The starting design is a 76-residue helical minibinder that rests its third helix against the target, a PIN domain-containing protein from Psychrobacter.

Target sequence: MADICILDTSIILNILNVPNKNQNRVEVLDEFKTYAESNCRFIIPLVVAVEVGNHISQNGNGDTRREIAKQFVDMMQKTFDGSSPFEISNFDLKLEWRNWINEFIVRAGQNKTATKPNEGMSLTDLSIIKEYEDIQDKNKANRNKHVQVFIWSLDSDLIHYGHSY

Starting binder: SEEFRREIERLRREFKETVKRLGENPEKVLKETKEILEEFKKVEKRMKKDGVQDKDTIRMLYAYIFLVEYKIEALQ

Computed backbone of the complex, before any changes:
């Protein structure tokens, strides 16, 4: 059974070389190599894909934004066609948000860190965590071989989820 | 699909060995890496013709195509 790697926004922004969001591109691609060699499943949450799109349209000049948008669309088209290493998650956002969106009230109000300008957890981050928890719960219910599930992120709020191997 | 997995693994090993020689001959490494990409694309074409639906094999193929393409970009 393949380990499951859930990608957050920062990972995809680095892969696509989005201006001002690409400082860790070499590290990210080295990590991708490691995970690919383990035959990892790469899961892109739909909320992450939307957030990546927003960042592309907000960074760089018009020609750069158009070029990277084209690369992103190509990546997504290949993913839909089964011609990329990625999968779009089938997490039902409408059903899931109905079940836990109220948790965002608390999460949005809590500070991420004590030492930086106050901001709470984004709804995207909460949704990614809920996707992680859903996959973990399903793995436990199935009694499969030890399948590792983790969130692949550069964000301090997300790096604690799962056990990277 | 086991035949395709073995062929993909052989190409991965060839890619790994080619990249090891980067410090000695970068131009040759770039040329060989492009040749390896073409071999991966031949495997892709054959897998599509044969109607392969094994998700593990498909994922492995496209992960290595992505890595090889990145390496070519970095070397140019």
């Amino acid at each position: 059974m393949a380990d499951i790697c859930i990608l957050d926004t920062s990972i995809i922004l680095n892969i696509l070389n989005v201006p001002n969001k690409n400082q860790n591109r070499v590290e990210v691609l080295d990590e991708f190599k490691t995970y690919a060699e383990s035959n990892c499943r790469f899961i892109i949450p739909l909320v992450v894909a939307v957030e990546v799109g927003n960042h592309i349209s907000q960074n760089g000049n018009g020609d750069t934004r158009r070029e990277i948008a084209k690369q992103f669309v190509d990546m997504m088209q290949k993913t839909f066609d089964g011609s990329s290493p990625f999968e779009i998650s089938n997490f039902d956002l409408k059903l899931e948000w109905r079940n836990w969106i109220n948790e965002f009230i608390v999460r949005a109000g809590q500070n991420k860190t004590a030492t930086k300008p106050n901001e709470g957890m984004s709804l995207t981050d909460l949704s990614i965590i809920k996707e992680y928890e859903d996959i973990q719960d399903k793995n436990k219910a199935n009694r499969n071989k030890h399948v590792q599930v983790f969130i692949w992120s550069l964000d301090s709020d997300l790096i604690h989820y799962g056990h990277s191997y | 699909s086991e035949e395709f997995r073995r062929e993909i693994e052989r190409l991965r090993r060839e890619f790994k060995e080619t990249v090891k020689r980067l410090g000695e001959n970068p131009e040759k490494v770039l040329k060989e890496t492009k040749e390896i990409l073409e071999e991966f694309k031949k495997v892709e074409k054959r897998m599509k013709k044969d109607g392969v639906q094994d998700k593990d094999t498909i994922r492995m193929l496209y992960a290595y195509i992505f890595l090889v393409e990145y390496k070519i970009e970095a070397l140019q």

The binder's Phe66, Leu67 and Tyr70 cover a largely nonpolar patch formed by target Ile15, Leu29, Phe32 and Lys33. Binder Tyr62 lies on the target's Ser83–Pro85 loop, and binder Arg59 hydrogen-bonds to the backbone of target Cys40. All structures and outcomes here come from computation, not measurement. Each step mutates the parent sequence, meaning the best design so far.

## Step 1: positions 48 and 56

Binder Lys48 grazes target Ser83, and binder Asp56 grazes target Asn39. Does mutating lysine 48 to leucine and aspartate 56 to serine improve recognition?

Result: No, predicted recognition is about the same, and the parent sequence stays. Ser56 hydrogen-bonds to target Asn39, while Leu48 makes no lasting contact.

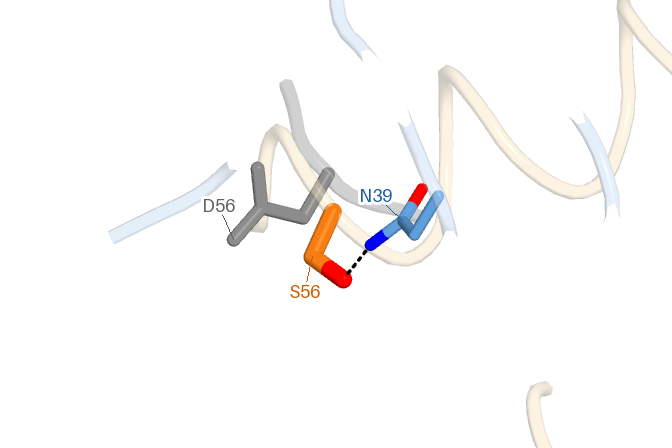
Aspartate 56 (gray) to serine (orange), beside target Asn39 (blue). The close-ups each come from a single predicted structure, whose polar contacts are dashed; the text counts only contacts that most of the models share.

## Step 2: positions 12, 62 and 63

Binder Tyr62 lies on the target loop, Arg12 brushes target Glu37, and Ala63 brushes target Phe32, Ala36 and Pro85. Is affinity gained or lost with arginine 12 to tyrosine, tyrosine 62 to glycine and alanine 63 to asparagine?

Result: Predicted affinity falls, so none is kept. Tyr12 hydrogen-bonds to target Glu37 and Asn63 meets target Ala36, but losing the ring that covered the loop probably outweighs these gains.

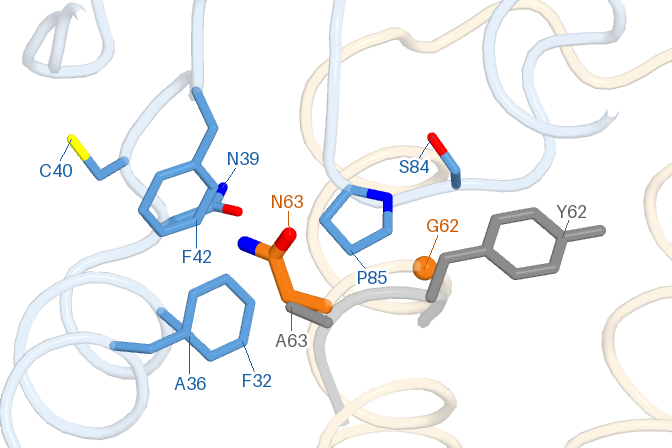
Alanine 63 to asparagine and tyrosine 62 to glycine, near target Phe32, Ala36 and Pro85.

## Step 3: position 66

Binder Phe66 sits against target Ile15 and Phe32. After mutating phenylalanine 66 to leucine, does the binder attach better?

Result: Yes, it is predicted to, and Leu66 joins the parent sequence. It contacts target Phe32, Pro85 and Phe86, while binder Arg59 and Ala63 also reach Pro85. The smaller hydrophobic side chain may let the helix settle closer.

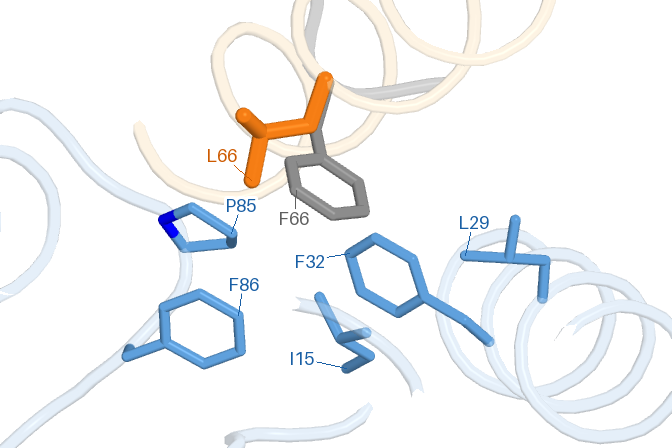
Phenylalanine 66 to leucine, among target Ile15, Phe32, Pro85 and Phe86.

## Step 4: positions 56 and 73

Binder Asp56 rests on target Asn39, and binder Glu73 forms a salt bridge with target Arg25. Do aspartate 56 to leucine and glutamate 73 to arginine raise binding?

Result: They don't; predicted binding drops sharply, and both are discarded. Leu56 still touches target Asn39, but Arg73 only skims target Gln71. Reversing the charge of a salt-bridge partner is the likelier cause.

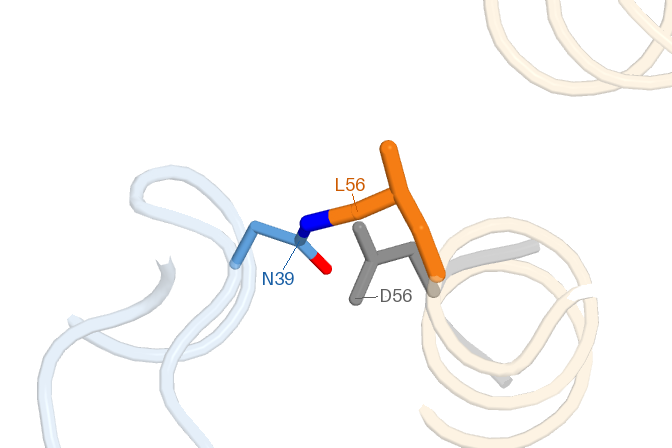
Aspartate 56 to leucine, beside target Asn39.

## Step 5: position 59

Binder Arg59 hydrogen-bonds to target Asn39 and Cys40, close to the target's positive Arg41. Does arginine 59 to phenylalanine improve recognition?

Result: No, modelled recognition worsens, and Arg59 stays. The ring contacts target Arg41, Pro85 and Glu87 but cannot donate hydrogen bonds, which apparently matter more than relieving charge repulsion.

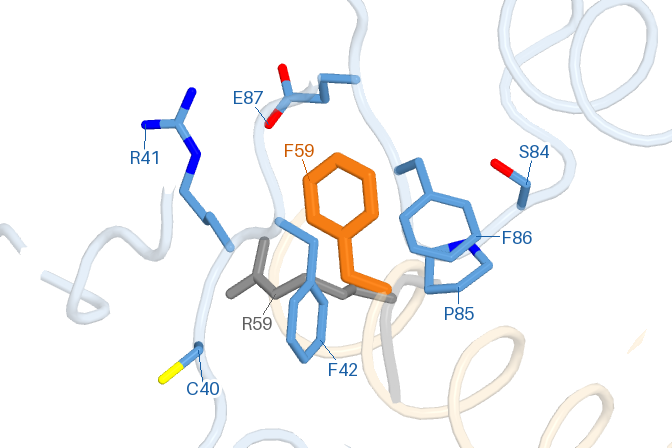
Arginine 59 to phenylalanine, near target Cys40, Arg41, Pro85 and Glu87.

## Step 6: positions 12, 48 and 50

Binder Arg12 and Lys48 lightly touch target Glu37 and Ser83 respectively, while Asp50 has no stable partner. Is affinity gained or lost with arginine 12 to tyrosine, lysine 48 to tyrosine and aspartate 50 to alanine?

Result: Predicted affinity rises, and all three carry forward. The binder shifts, placing Tyr12 on target Lys33, while Tyr48 meets target Ser83 and hydrogen-bonds to Asp81. Binder Glu44 gains a salt bridge with target Lys78. The tyrosines plausibly widen the interface, though no single mutation can be credited.

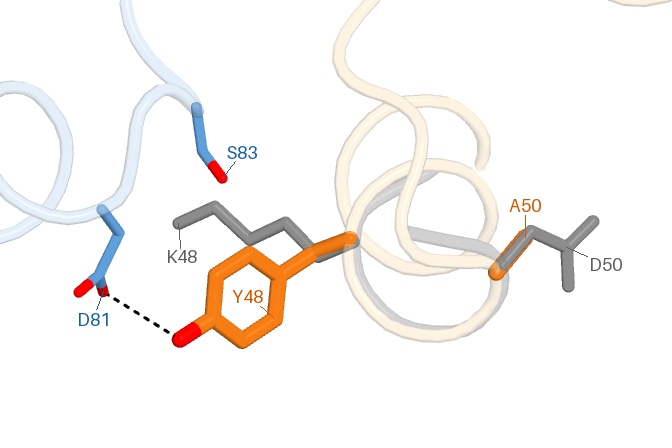
Lysine 48 to tyrosine and aspartate 50 to alanine, with target Asp81 and Ser83 and the old binder overlaid on the new pose.

## Step 7: positions 17 and 56

Binder Glu17 makes no lasting contact, and Asp56 rests on target Asn39. After glutamate 17 to glycine and aspartate 56 to alanine, does the binder attach better?

Result: Yes, computed attachment improves, and both are kept. Ala56 only grazes target Asn39, and binder Tyr62 gains a hydrogen bond to target Lys78. The contacts do not clearly explain the gain.

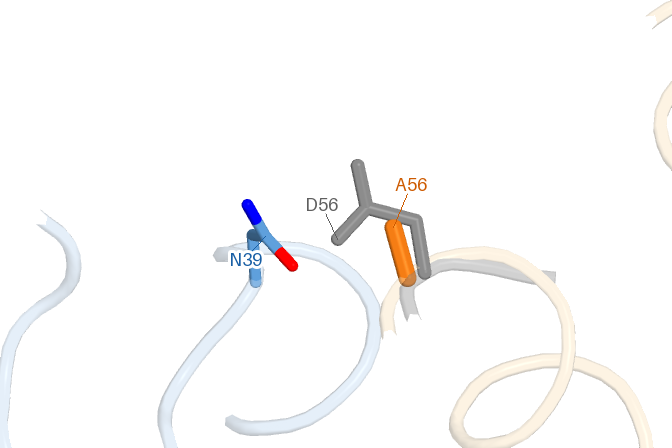
Aspartate 56 to alanine, beside target Asn39.

## Step 8: positions 44, 55 and 58

Binder Glu44 pairs with target Lys78, Lys55 hydrogen-bonds to the target backbone at Ser84 and Phe86, and Ile58 covers target Ser83–Pro85. Do glutamate 44 to tryptophan, lysine 55 to threonine and isoleucine 58 to threonine raise binding?

Result: They don't; predicted binding is far lower, and the parent sequence stands. Trp44 merely brushes target Ser83, and neither threonine holds a contact. Losing several holds on the loop region probably explains the drop.

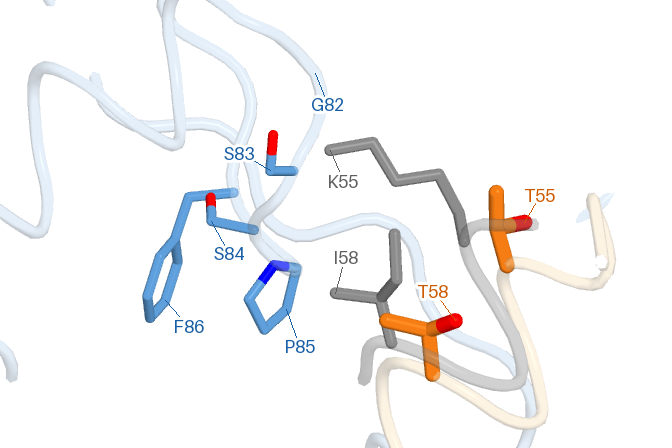
Isoleucine 58 and lysine 55, each to threonine, along target Gly82–Phe86.

## Step 9: positions 62 and 63

Binder Tyr62 contacts target Lys78 and Pro85, and Ala63 contacts target Phe32 and Lys33. Do tyrosine 62 to tryptophan and alanine 63 to valine improve recognition?

Result: No, predicted recognition is essentially unaffected, so neither is kept. Trp62 reaches further, adding target Met75, Ser84 and Phe86, while Val63 keeps alanine's partners. Losses elsewhere, including a hydrogen bond from binder Lys55, may offset the extra packing.

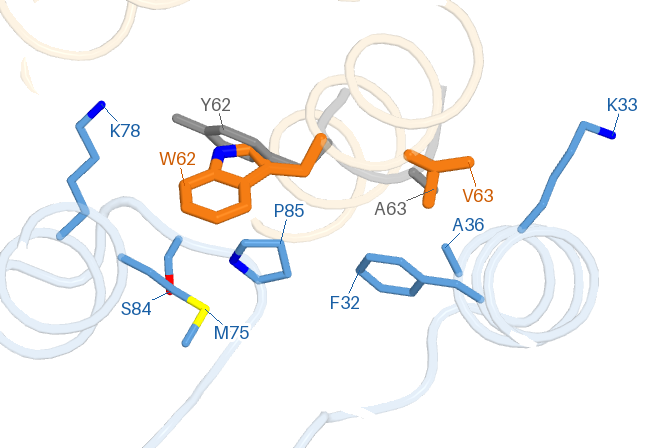
Tyrosine 62 to tryptophan and alanine 63 to valine, near target Phe32, Lys33, Met75, Lys78 and Pro85.

## Step 10: positions 58 and 67

Binder Ile58 covers target Ser83–Pro85, and Leu67 sits on target Leu29 and Lys33. Is affinity gained or lost with isoleucine 58 to threonine and leucine 67 to tyrosine?

Result: Predicted affinity falls steeply, and both are dropped. Thr58 loses target Ser83, while Tyr67 adds target Asp30. Thinner loop packing, extra bulk against the target helix, or both could be responsible.

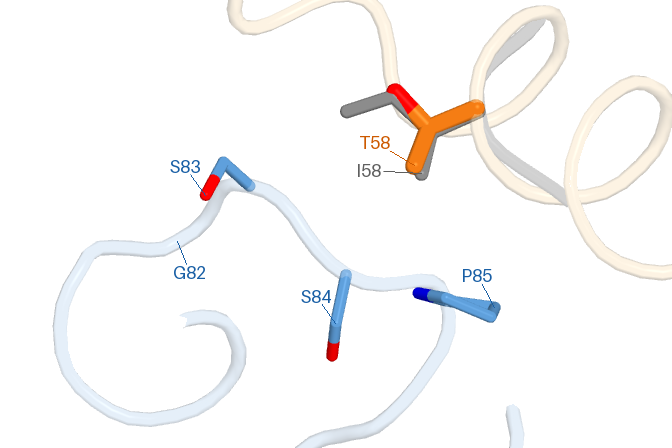
Isoleucine 58 to threonine, along target Gly82–Pro85.

## Step 11: positions 64 and 67

Binder Tyr64 touches target Lys33 and hydrogen-bonds to target Glu37; Leu67 touches target Leu29 and Lys33. After tyrosine 64 to serine and leucine 67 to histidine, does the binder attach better?

Result: No, it is predicted to attach far less well, and neither is retained. His67 hydrogen-bonds to the backbone of target Leu29, but Ser64 hardly reaches target Lys33. The pair likely gives up too much nonpolar packing.

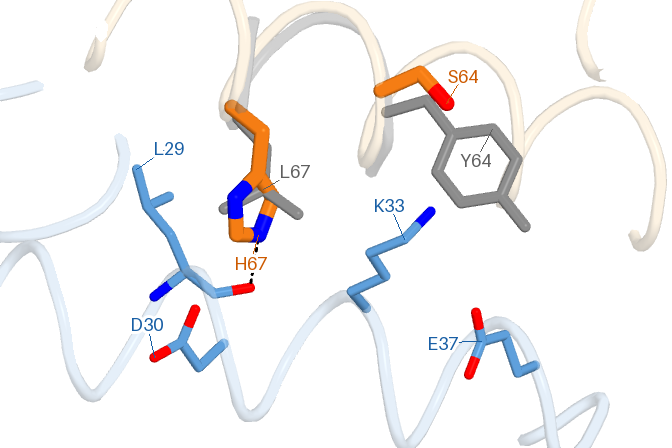
Leucine 67 to histidine and tyrosine 64 to serine, facing target Leu29, Asp30, Lys33 and Glu37.

## Step 12: positions 56 and 63

Binder Ala56 grazes target Asn39, and Ala63 rests on target Phe32 and Lys33. Do alanine 56 to glutamate and alanine 63 to serine raise binding?

Result: They don't; computed binding is about flat, and the parent sequence remains. Both new residues touch the target only lightly. The binder shifts, trading a salt bridge to target Lys78 for one to target Glu37, perhaps an even exchange.

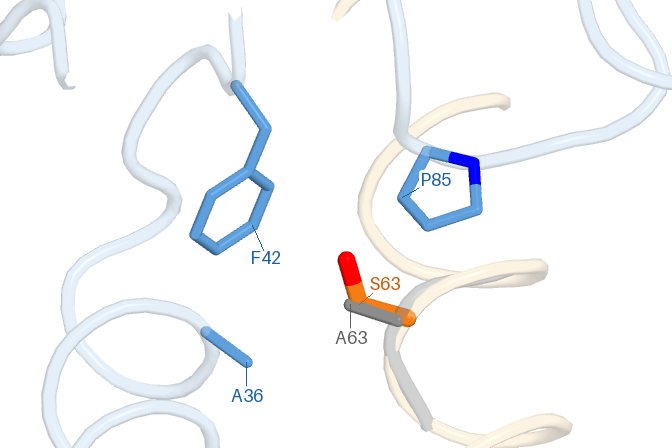
Alanine 63 to serine, near target Ala36, Phe42 and Pro85, with the old binder overlaid on the new pose.

## Step 13: positions 56, 62 and 66

Binder Ala56 grazes target Asn39, Tyr62 contacts target Lys78 and Pro85, and Leu66 now contacts target Ile15, Leu29 and Phe32. Do alanine 56 to aspartate, tyrosine 62 to glycine and leucine 66 to phenylalanine improve recognition?

Result: No, predicted recognition worsens greatly, and all are rejected. In a shifted pose, Asp56 meets target Asn39, Phe66 meets target Ile15 and Phe32, and Gly62 scarcely reaches the loop. Removing the tyrosine ring and undoing the favorable leucine probably both contribute.

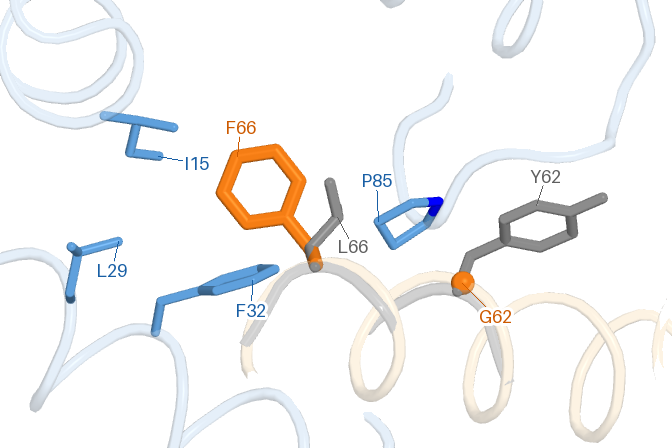
Leucine 66 to phenylalanine and tyrosine 62 to glycine, near target Ile15, Phe32 and Pro85, with the old binder overlaid on the new pose.

## Step 14: positions 3 and 64

Binder Glu3 has no stable target partner, while Tyr64 contacts target Lys33 and Glu37. Is affinity gained or lost with glutamate 3 to glycine and tyrosine 64 to phenylalanine?

Result: Predicted affinity rises, and both enter the parent sequence. The binder shifts, setting Phe64 on target Ala36 and giving up contacts made by its Glu44 and Tyr48. Target Glu37 now hydrogen-bonds to binder Tyr12 and forms a salt bridge with binder Lys16. Removing the hydroxyl may free Glu37 for these partners, though the mutations are not tested separately.

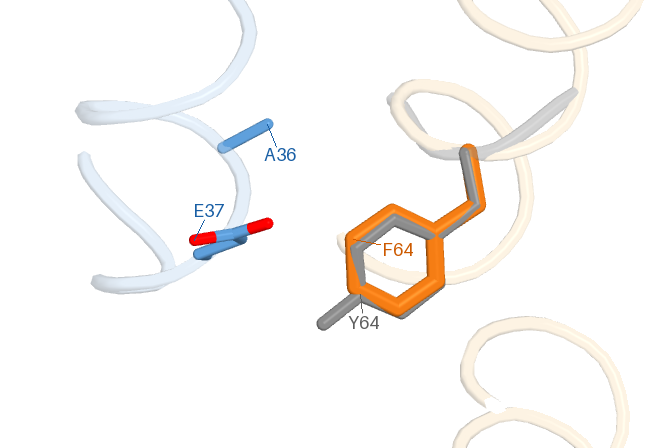
Tyrosine 64 to phenylalanine, near target Ala36 and Glu37, with the old binder overlaid on the new pose.

## Step 15: position 67

Binder Leu67 now lies against target Phe32 and Lys33. Does leucine 67 to phenylalanine raise binding?

Result: It doesn't; predicted binding is much lower, and Leu67 stays. Phe67 contacts target Leu29 instead, and the binder moves, breaking the links from its Tyr12 and Lys16 to target Glu37. The ring seems to fit poorly in leucine's place.

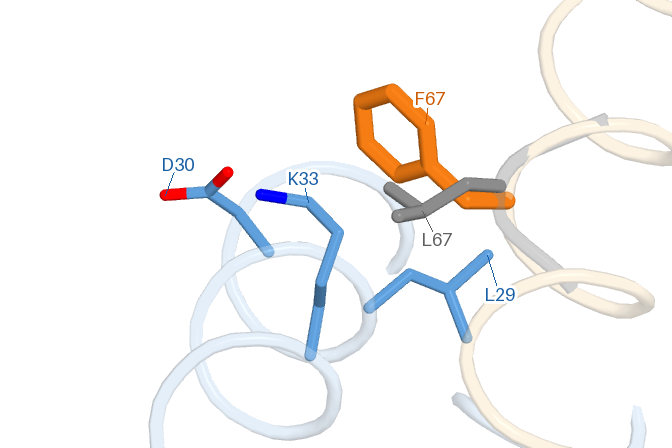
Leucine 67 to phenylalanine, near target Leu29, Asp30 and Lys33, with the old binder overlaid on the new pose.

## What does this target want?

The best design comes from step 14. Its interface is confidently modelled, and it is predicted to bind far better than the start.

Final binder: SEGFRREIERLYREFKGTVKRLGENPEKVLKETKEILEEFKKVEKRMYKAGVQDKATIRMLYAFILLVEYKIEALQ

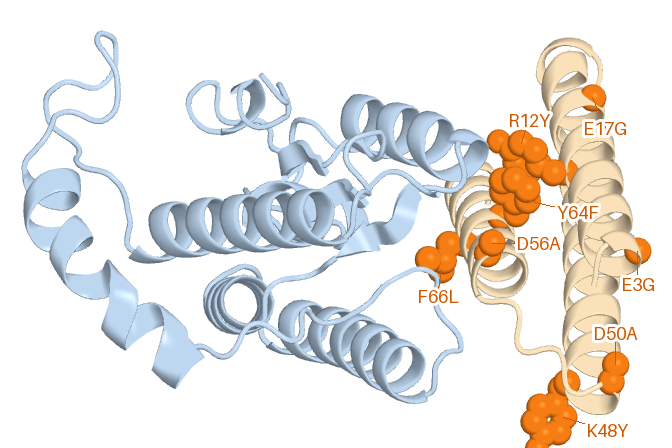
The final complex, with the target pale blue, the binder pale orange and side chains that differ from the start as orange spheres.

The predictions favor an interface carried by the binder's third helix, with leucine rather than phenylalanine at 66 and 67 around target Phe32, and arginine at 59 hydrogen-bonding to target Asn39 and Cys40. Single mutations support these three choices.

Combined mutations suggest, less firmly, an aromatic residue at 62 and isoleucine at 58 for the target loop, a small residue at 63, phenylalanine at 64, and glutamate at 73 opposite target Arg25. In the final model, binder Tyr70 covers the nonpolar patch, and binder Tyr12 and Lys16 hold target Glu37.

The predictions disfavor designs with a ring at 67, glycine at 62, threonine at 58 or a positive charge at 73. A new hydrogen bond or a larger side chain does not by itself ensure better predicted binding.